# Comparing antibody Fv variants against a bacterial ArsR-type protein

The target is a bacterial HTH arsR-type domain-containing protein.

Target sequence: MVQYLSHRLDASFAALSDPTRRGVLEQLGYADASISDLAERFHMTLTGMKKHVSLLEAAGLVTTEKIGRVRICRLGRGMLDTEAAWIEQQRRIWTERFDALDAIVQELKQGDTQ

Starting Fv, numbered sequentially along each chain: VH: QVQLQESGPGLVKPSETLSLTCTVSGFSVSDDNWHWVRQAPGKGLEWLGVIDKRGRPNYNTPFTSRLTISVDTSKNQFSLKLSSVTAADTAVYYCARRSTPYLKHWGQGTLVTVSS VL: EIVLTQSPDFQSVTPKEKVTITCRASQSIGYHLHWYQQKPDQSPKLLIKHGPSLISGIPSRFSGSGSGTDFTLTINSLEAEDAATYYCQQDKSAQLTFGQGTKLEIK

The predicted pose of the binder on its target:
Amino acid sequence: MVQYLSHRLDASFAALSDPTRRGVLEQLGYADASISDLAERFHMTLTGMKKHVSLLEAAGLVTTEKIGRVRICRLGRGMLDTEAAWIEQQRRIWTERFDALDAIVQELKQGDTQ
Amino acid sequence: QVQLQESGPGLVKPSETLSLTCTVSGFSVSDDNWHWVRQAPGKGLEWLGVIDKRGRPNYNTPFTSRLTISVDTSKNQFSLKLSSVTAADTAVYYCARRSTPYLKHWGQGTLVTVSS
Amino acid sequence: EIVLTQSPDFQSVTPKEKVTITCRASQSIGYHLHWYQQKPDQSPKLLIKHGPSLISGIPSRFSGSGSGTDFTLTINSLEAEDAATYYCQQDKSAQLTFGQGTKLEIK
């Protein structure tokens, strides 16, 4: 379980680190699209866009379905929940450390200014 | 195969609410994104907003306080309400489908005149 | 906030001539630009998608070019049936916008 979750987060953040793949996710948020439409929108070869979509699909961020001669891309059902949860956990840890630092600074000030 | 048809009153009094319905045939209204676009007489096309397949609307910024777009899946329709209308809202109103990242299917349009 | 500015607003044209219509975006929109034709009393009709991609069934005399901020629609040999108003439209953002239109009339 822990190993599976770690691999998913690695795949997700790797997929999100590319501006083209982030752009693809944004466009799929507005409408489903064929891989050929995505290739046209991002001015790249069909083969190049298939590689991007494959990385997104492996990370669970998109799904594809072949309908006739075209392959349709859609946003994945996960809604970035795992990624968001991890980020929020990190933000709580950071907040706690800053709050602890502020408390130490206030104690030092009170000891000095008496 | 996919057809869109606008319907509603052709005349609306100032300060009242303009209400239109788009009936969708040959495709489920719950499976795509649905747009409203208008065109004042002799003027250009103006995008009003969209409702996505999850029922979430997004409105053109000047219209956010007056515009409501909704879906009725049981009737396979989506609708537009524009409140507090003035003569400036006189236009032909189009419904349109965005099945991929462009507007390919359009209704025939319906003229709504705002006049006392 | 993406404003599309077309040029010219109006042009009176002779059949068989080449016609060029431009569309300038207020910020870069990549290839997220589409062209529509609207004849009198008709709904808009999609001609060109994603910058230069011609829609199936549209005559090859129509072509699109450009990317980023500057886009061009070209009609290489105008026919009488091409008298219409032409609109560019962007969907780079969730706020879709149209250009103001370019009306072509036959002399």
């Amino acid at each position: 379980m822990v190993q599976y979750l770690s691999h998913r987060l690695d795949a997700s953040f790797a997929a999100l680190s590319d501006p083209t793949r982030r752009g693809v996710l944004e466009q799929l948020g507005y409408a489903d699209a064929s891989i050929s439409d995505l290739a046209e929108r991002f001015h790249m070869t069909l083969t190049g866009m298939k590689k991007h979509v494959s990385l997104l699909e492996a990370a669970g961020l998109v799904t594809t379905e072949k309908i006739g001669r075209v392959r349709i891309c859609r946003l994945g059902r996960g809604m970035l929940d795992t990624e968001a949860a991890w980020i929020e956990q990190q933000r709580r840890i950071w907040t706690e450390r800053f709050d602890a630092l502020d408390a130490i600074v206030q104690e030092l000030k009170q000891g000095d200014t008496q | 195969q996919v057809q869109l048809q606008e319907s509603g009153p052709g005349l609306v009094k100032p300060s009242e609410t303009l209400s239109l319905t788009c009936t969708v045939s040959g495709f489920s209204v719950s499976d795509d994104n649905w747009h409203w676009v208008r065109q004042a007489p002799g003027k250009g096309l103006e995008w009003l907003g969209v409702i996505d397949k999850r029922g979430r609307p997004n409105y053109n910024t000047p219209f956010t306080s007056r515009l409501t777009i909704s879906v009725d899946t049981s009737k396979n329709q989506f609708s537009l309400k524009l409140s507090s209308v003035t003569a400036a809202d006189t236009a032909v109103y189009y419904c349109a489908r965005r099945s991929t990242p462009y507007l390919k299917h359009w209704g025939q349009g319906t003229l709504v005149t705002v006049s006392s | 906030e993406i404003v599309l500015t077309q040029s010219p607003d109006f042009q009176s044209v002779t059949p068989k001539e080449k016609v060029t219509i431009t569309c300038r975006a207020s910020q870069s929109i990549g290839y997220h630009l589409h062209w529509y034709q609207q004849k009198p009393d008709q709904s808009p009709k999609l001609l060109i998608k994603h910058g230069p991609s011609l829609i199936s069934g549209i005559p090859s005399r129509f072509s699109g070019s450009g990317s980023g901020t500057d886009f061009t629609l070209t009609i290489n040999s105008l026919e009488a049936e091409d008298a219409a108003t032409y609109y560019c439209q962007q969907d780079k953002s969730a706020q879709l916008t149209f250009g103001q239109g370019t009306k072509l009339e036959i002399k």

All structures and effects here come from comparing computed models, not from measurement.

## CDR-H3 and CDR-L3

The first mutant changes VH Pro101 to Leu in CDR-H3 and VL Ala94 to Arg in CDR-L3. The starting Fv cannot be placed reliably on the target, so the old residues' contacts are unknown. With these changes, the binder's predicted hold tightens, and this becomes the best design so far. VH Leu101 rests against target Ala33 and Arg41, with a hydrogen bond from its backbone to Arg41, while VL Arg94 lies against target Tyr30. Leucine plausibly adds nonpolar contact and frees the loop from proline's ring, though either change could be responsible.

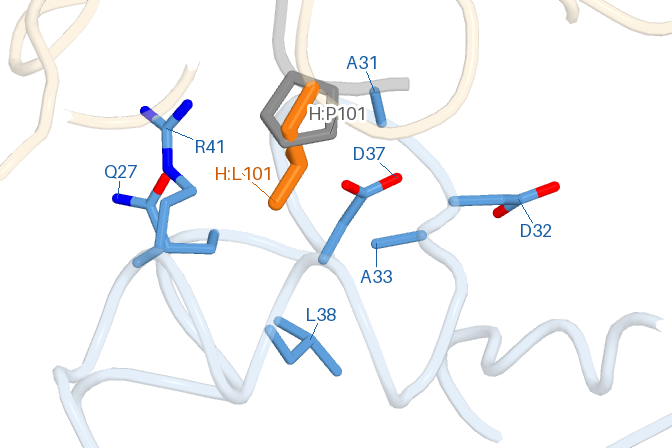
VH Pro101 to Leu near target Ala33 and Arg41, with the old side chain gray, the new one orange and target residues blue. Dashes in these pictures mark polar contacts in a single prediction; the discussion ignores those that don't recur across predictions.

The same positions change again, VH Leu101 to Val and VL Arg94 to Phe, replacing the partners of target Ala33, Arg41 and Tyr30. The pair is predicted to be highly detrimental to binding, and no dependable binding mode emerges. Valine is shorter and branches next to the backbone, so it may not reach where leucine does, but phenylalanine could also be at fault.

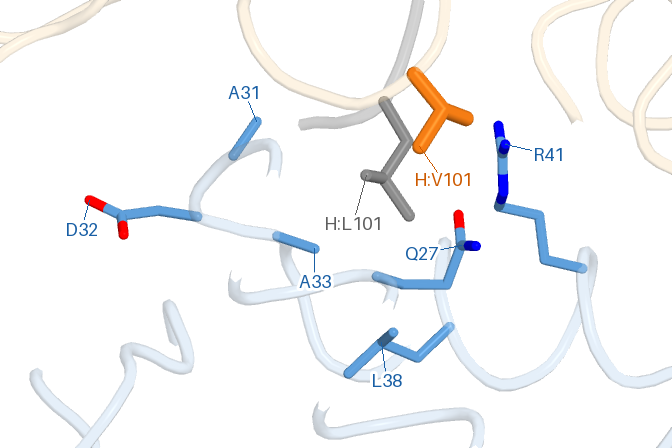
VH Leu101 to Val, overlaid on the earlier pose, near target Ala33 and Arg41.

Here VH Thr100 to Gly and VL Arg94 to Gly are examined. The threonine touches target Ala33 and Asp37 and hydrogen-bonds to Ser34 and Asp37; the arginine meets target Tyr30. Predicted binding is essentially unaffected, and neither change is kept. Both glycines only graze the target, and VL Tyr31 and His50 lose hydrogen bonds. Compensation may come from VH Leu101 reaching target Ala31 and the backbone of VL Lys92 bonding to target Gln27.

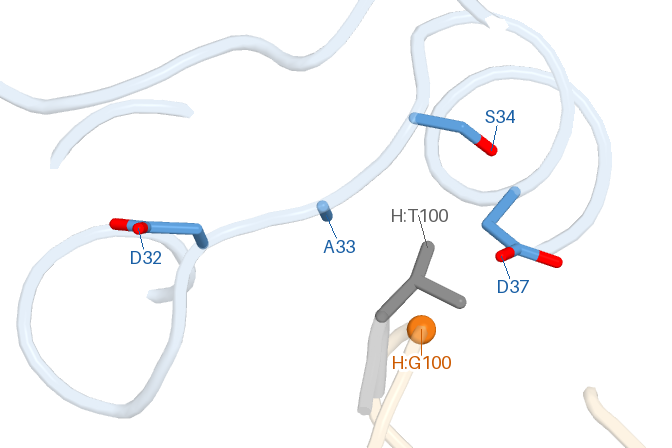
VH Thr100 to Gly beside target Ala33, Ser34 and Asp37.

## Around the target's Asp37 to Arg41 helix

Next come VH Arg98 to Glu in CDR-H3 and VL His50 to Lys in CDR-L2. The arginine sits near the similarly charged target Arg41; the histidine hydrogen-bonds to target Asp37 and also touches Glu40 and Arg41. The pair is expected to leave the binder binding far less tightly. No reliable complex is available to explain why. Both new charges look complementary on paper, so the fit of the histidine ring may matter more than charge.

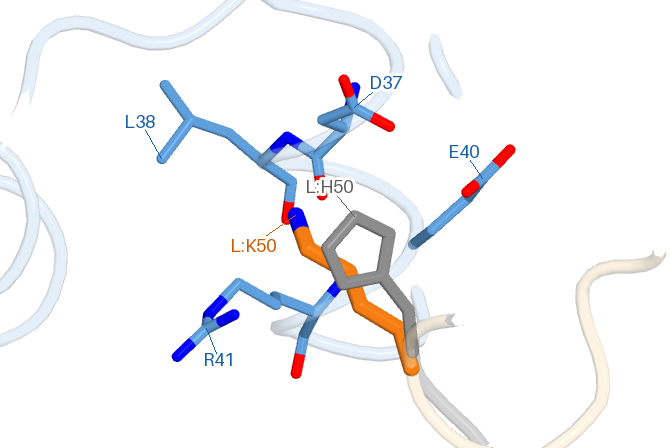
VL His50 to Lys, overlaid on the earlier pose, near target Asp37, Glu40 and Arg41.

VL Asp91 to Trp replaces a CDR-L3 residue that holds target Arg41 through a salt bridge and a hydrogen bond from its own backbone. With this change, the modelled hold loosens sharply, and the Fv has no convincing placement. The likely cause is that arginine loses its countercharge while a bulky ring crowds the site.

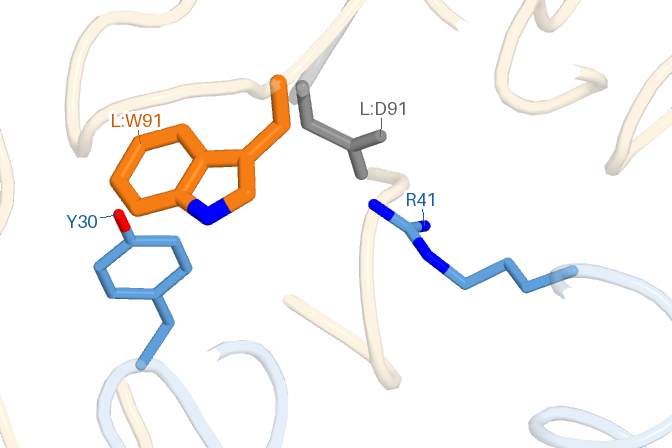
VL Asp91 to Trp, overlaid on the earlier pose, near target Tyr30 and Arg41.

Another mutant combines VH Thr100 to Tyr with VL Tyr31 to Gln in CDR-L1. The threonine bonds to target Ser34 and Asp37, and the VL tyrosine touches and hydrogen-bonds to target His43. Applied to this binder, the combination is predicted to be very harmful to binding. The docking becomes uncertain. A large ring may not fit at VH 100, or glutamine may cover target His43 poorly.

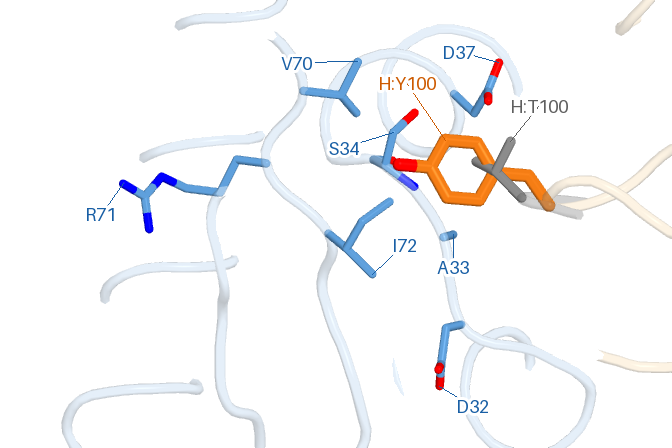
VH Thr100 to Tyr, overlaid on the earlier pose, near target Ser34, Asp37 and Ile72.

Now consider VH Leu101 to Asp alone, at the contact with target Ala33 and Arg41. Computed binding is greatly diminished, with no trustworthy arrangement of the complex. Although an arginine is nearby, burying a carboxylate means stripping away its water, and this spot probably suits leucine's nonpolar bulk better.

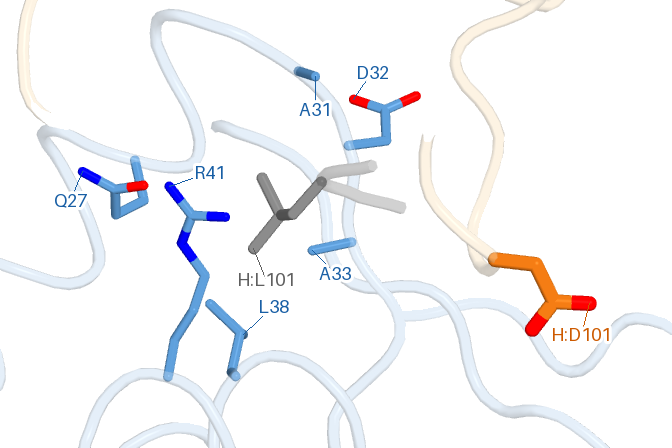
VH Leu101 to Asp, overlaid on the earlier pose, near target Ala33, Leu38 and Arg41.

## CDR-H3 and the neighboring VL loops

VH Arg98 to Tyr replaces the positive charge lying close to target Arg41. The change is expected to leave the binder binding much more tightly, and this mutant becomes the best design so far. The new ring settles against target Tyr30 and Ala31. It likely does two jobs, removing repulsion between the arginines and adding contact where a target helix runs into a loop.

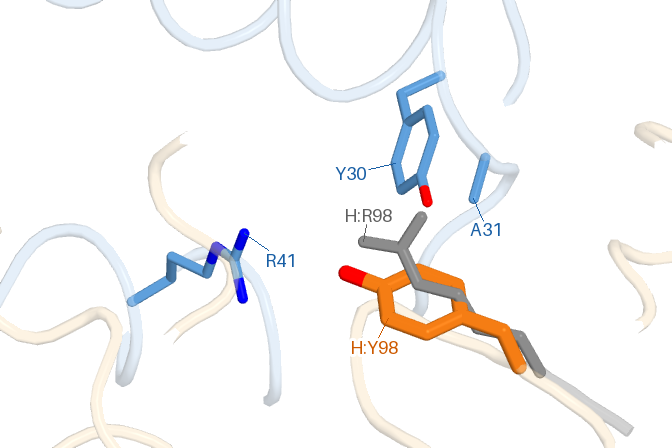
VH Arg98 to Tyr beside target Tyr30, Ala31 and Arg41.

On that background come VH Arg54 to Lys in CDR-H2 and VH Tyr102 to Trp in CDR-H3. The arginine has no lasting target contact, while the tyrosine leans on target Asp37. With both changes, the predicted hold loosens considerably. VH Lys54 also makes no consistent contact, and VH Trp102 trades the packing for a hydrogen bond to target Asp37. The larger ring is the more natural suspect, but these contacts do not explain so large a drop.

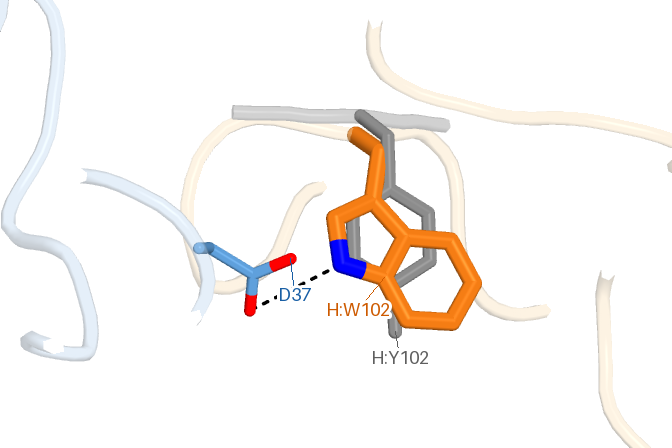
VH Tyr102 to Trp beside target Asp37.

VL His50 to Asn and VL Asp91 to Gln alter the ring spanning target Asp37, Glu40 and Arg41, and the acid paired with Arg41. Together they are predicted to be strongly detrimental. VL Asn50 hydrogen-bonds to all three, and VL Gln91 bonds to target Arg41 and touches Tyr30. However, the salt bridge is gone, VH Thr100 and Tyr102 lose their packing against target Asp37, and VL Ser53 loses its packing against target Glu40. Extra neutral hydrogen bonds apparently cannot replace the charge pair and close fit.

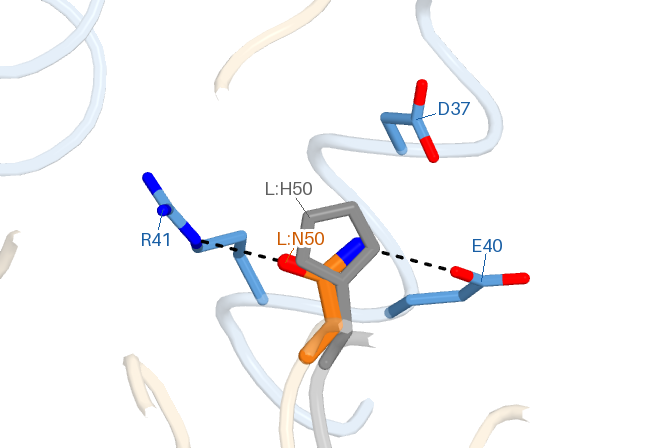
VL His50 to Asn beside target Asp37, Glu40 and Arg41.

Here the changes are VH Tyr98 to Trp and VH Thr100 to Ser. In the best design so far, the tyrosine covers target Tyr30 and Ala31, and the threonine touches target Ala33 and bonds to Asp37. Predicted binding is diminished. VH Trp98 only brushes target Ala31, whereas VH Ser100 hydrogen-bonds to target Ser34 and Asp37. The lost ring contact seems the likelier cost.

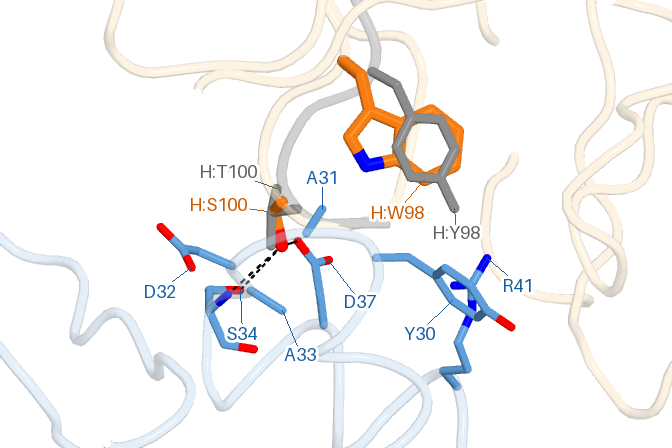
VH Tyr98 to Trp and Thr100 to Ser near target Tyr30, Ala31, Ser34 and Asp37.

VH Thr100 to Ser alone removes a methyl group beside target Ala33 and Asp37. It is expected to leave the binder binding about as tightly, so threonine stays. Serine preserves those contacts and adds hydrogen bonds to target Ser34 and, backbone to backbone, Asp32. The methyl appears dispensable, which points to VH Trp98 as the previous mutant's liability.

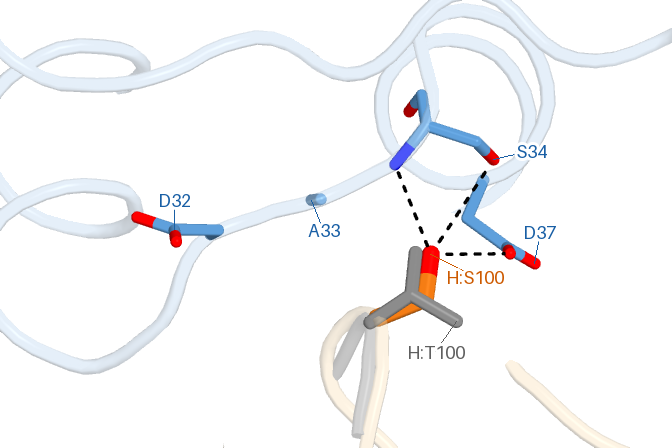
VH Thr100 to Ser beside target Asp32, Ala33, Ser34 and Asp37.

## CDR-L1 and the VH loops

VH Tyr98 to Ile is paired with VL His32 to Asp in CDR-L1. The tyrosine meets target Tyr30 and Ala31, while the histidine lies against target Arg41 and hydrogen-bonds to it. With this pair, the computed hold loosens greatly, and the Fv finds no well-defined position. Aspartate could in principle pair with arginine, but losing one or both flat rings may outweigh that attraction.

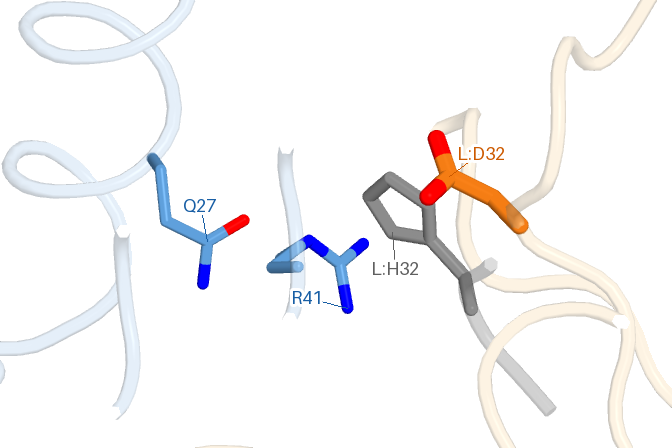
VL His32 to Asp near target Gln27 and Arg41.

The next mutant carries VH Asn33 to Ser in CDR-H1 and VH Thr100 to Asn. The old asparagine bonds to the backbone of target Tyr30, and the threonine to target Asp37. These changes are predicted to be detrimental to binding. VH Ser33 keeps its bond. VH Asn100 bonds to the backbone of target Asp32 and Ser34 but no longer to Asp37, which also loses contact with VH Tyr102. A poorer fit around that acid may contribute, though neither change is tested alone.

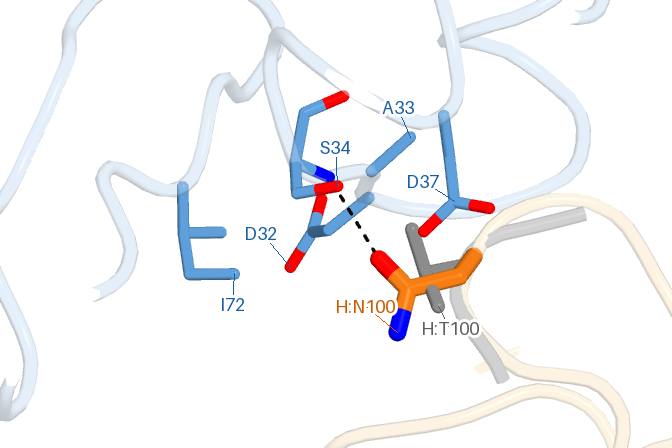
VH Thr100 to Asn beside target Asp32, Ser34 and Asp37.

Now take VH Tyr98 to Trp with VL His32 to Trp, enlarging the rings that meet target Tyr30 and Arg41, respectively. Modelled binding is severely diminished, and the placement is too uncertain to assign contacts. Tryptophan already looks unfavorable at VH 98, and a second one may overcrowd the space around target Arg41.

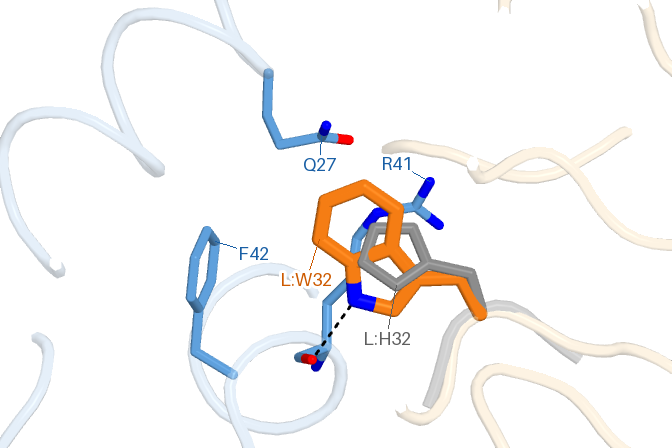
VL His32 to Trp near target Gln27, Arg41 and Phe42.

VH Thr100 to Ser returns alongside VL His32 to Phe, replacing hydrogen-bond partners of target Asp37 and Arg41, respectively. The prediction leaves the binder binding about as tightly, and neither change is kept. VL Phe32 nestles against target Gln27, Arg41 and Phe42. Target Asp37 is only skimmed by VH Ser100 and loses its salt bridge to VL Lys49, hydrogen bond to VL His50 and contact with VH Tyr102. New packing by the phenylalanine, VH Leu101 and VL Pro52 may offset those losses.

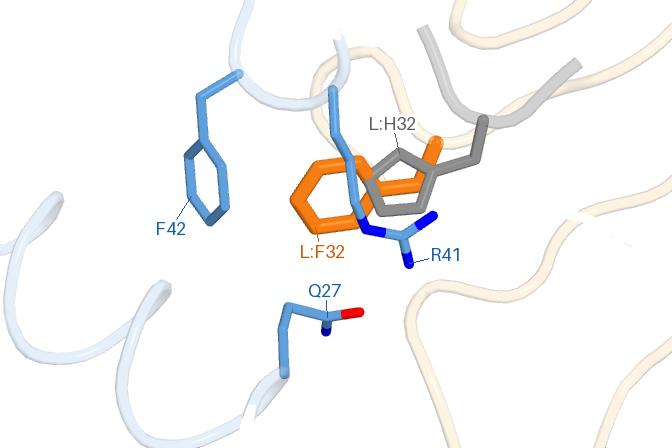
VL His32 to Phe beside target Gln27, Arg41 and Phe42.

VL Tyr31 to Ser changes the residue resting on target His43. With serine, the predicted hold loosens. The small side chain makes only glancing contact with target Glu40, Arg41 and His43, and VH Tyr102 comes away from target Asp37. Serine keeps a hydroxyl, so tyrosine's reach and ring surface are probably what count.

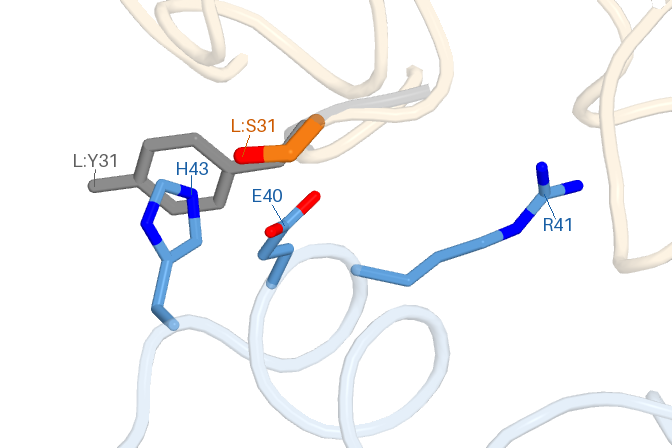
VL Tyr31 to Ser beside target Glu40, Arg41 and His43.

## The whole interface

The best design overall carries VH Arg98 to Tyr, VH Pro101 to Leu and VL Ala94 to Arg. It is predicted to bind far better than the start, with moderate confidence in the modelled interface.

Its sequence: VH: QVQLQESGPGLVKPSETLSLTCTVSGFSVSDDNWHWVRQAPGKGLEWLGVIDKRGRPNYNTPFTSRLTISVDTSKNQFSLKLSSVTAADTAVYYCARYSTLYLKHWGQGTLVTVSS VL: EIVLTQSPDFQSVTPKEKVTITCRASQSIGYHLHWYQQKPDQSPKLLIKHGPSLISGIPSRFSGSGSGTDFTLTINSLEAEDAATYYCQQDKSRQLTFGQGTKLEIK

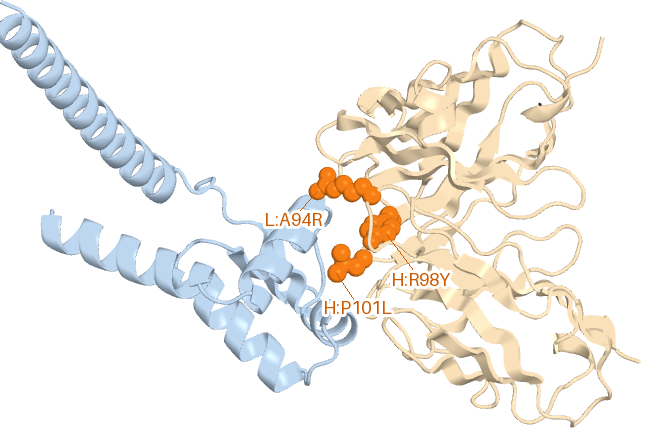
The final complex, with the target pale blue, the binder pale orange and side chains that differ from the start as orange spheres.

The predictions favor surrounding target Arg41 with an acid at VL 91, leucine at VH 101 and a modest ring at VL 32, either histidine or apparently phenylalanine. At VH 98 they favor tyrosine, lying against target Tyr30 and Ala31, and at VL 31 a tyrosine that reaches target His43.

In the favored model, VL Lys49, His50 and Ser53, with VH Thr100 and Tyr102, meet the target's acidic Asp37 and Glu40. VH Lys53 pairs with target Asp32, and VH Asn33 bonds to the backbone of target Tyr30. Most of these contacts are not tested individually. VH 100 accepts small residues, with serine matching threonine, and the side chain at VL 94 seems less critical, since glycine at both positions is tolerated.

The predictions argue against positive charge at VH 98, aspartate at VH 101, shrinking VL Tyr31 and giving up the VL Asp91 salt bridge. Every mutant that introduces tryptophan also ranks lower, though usually with another change alongside it. Overall, they favor side chains that fit closely around target Arg41 and Asp37 over extra bulk or extra hydrogen bonds.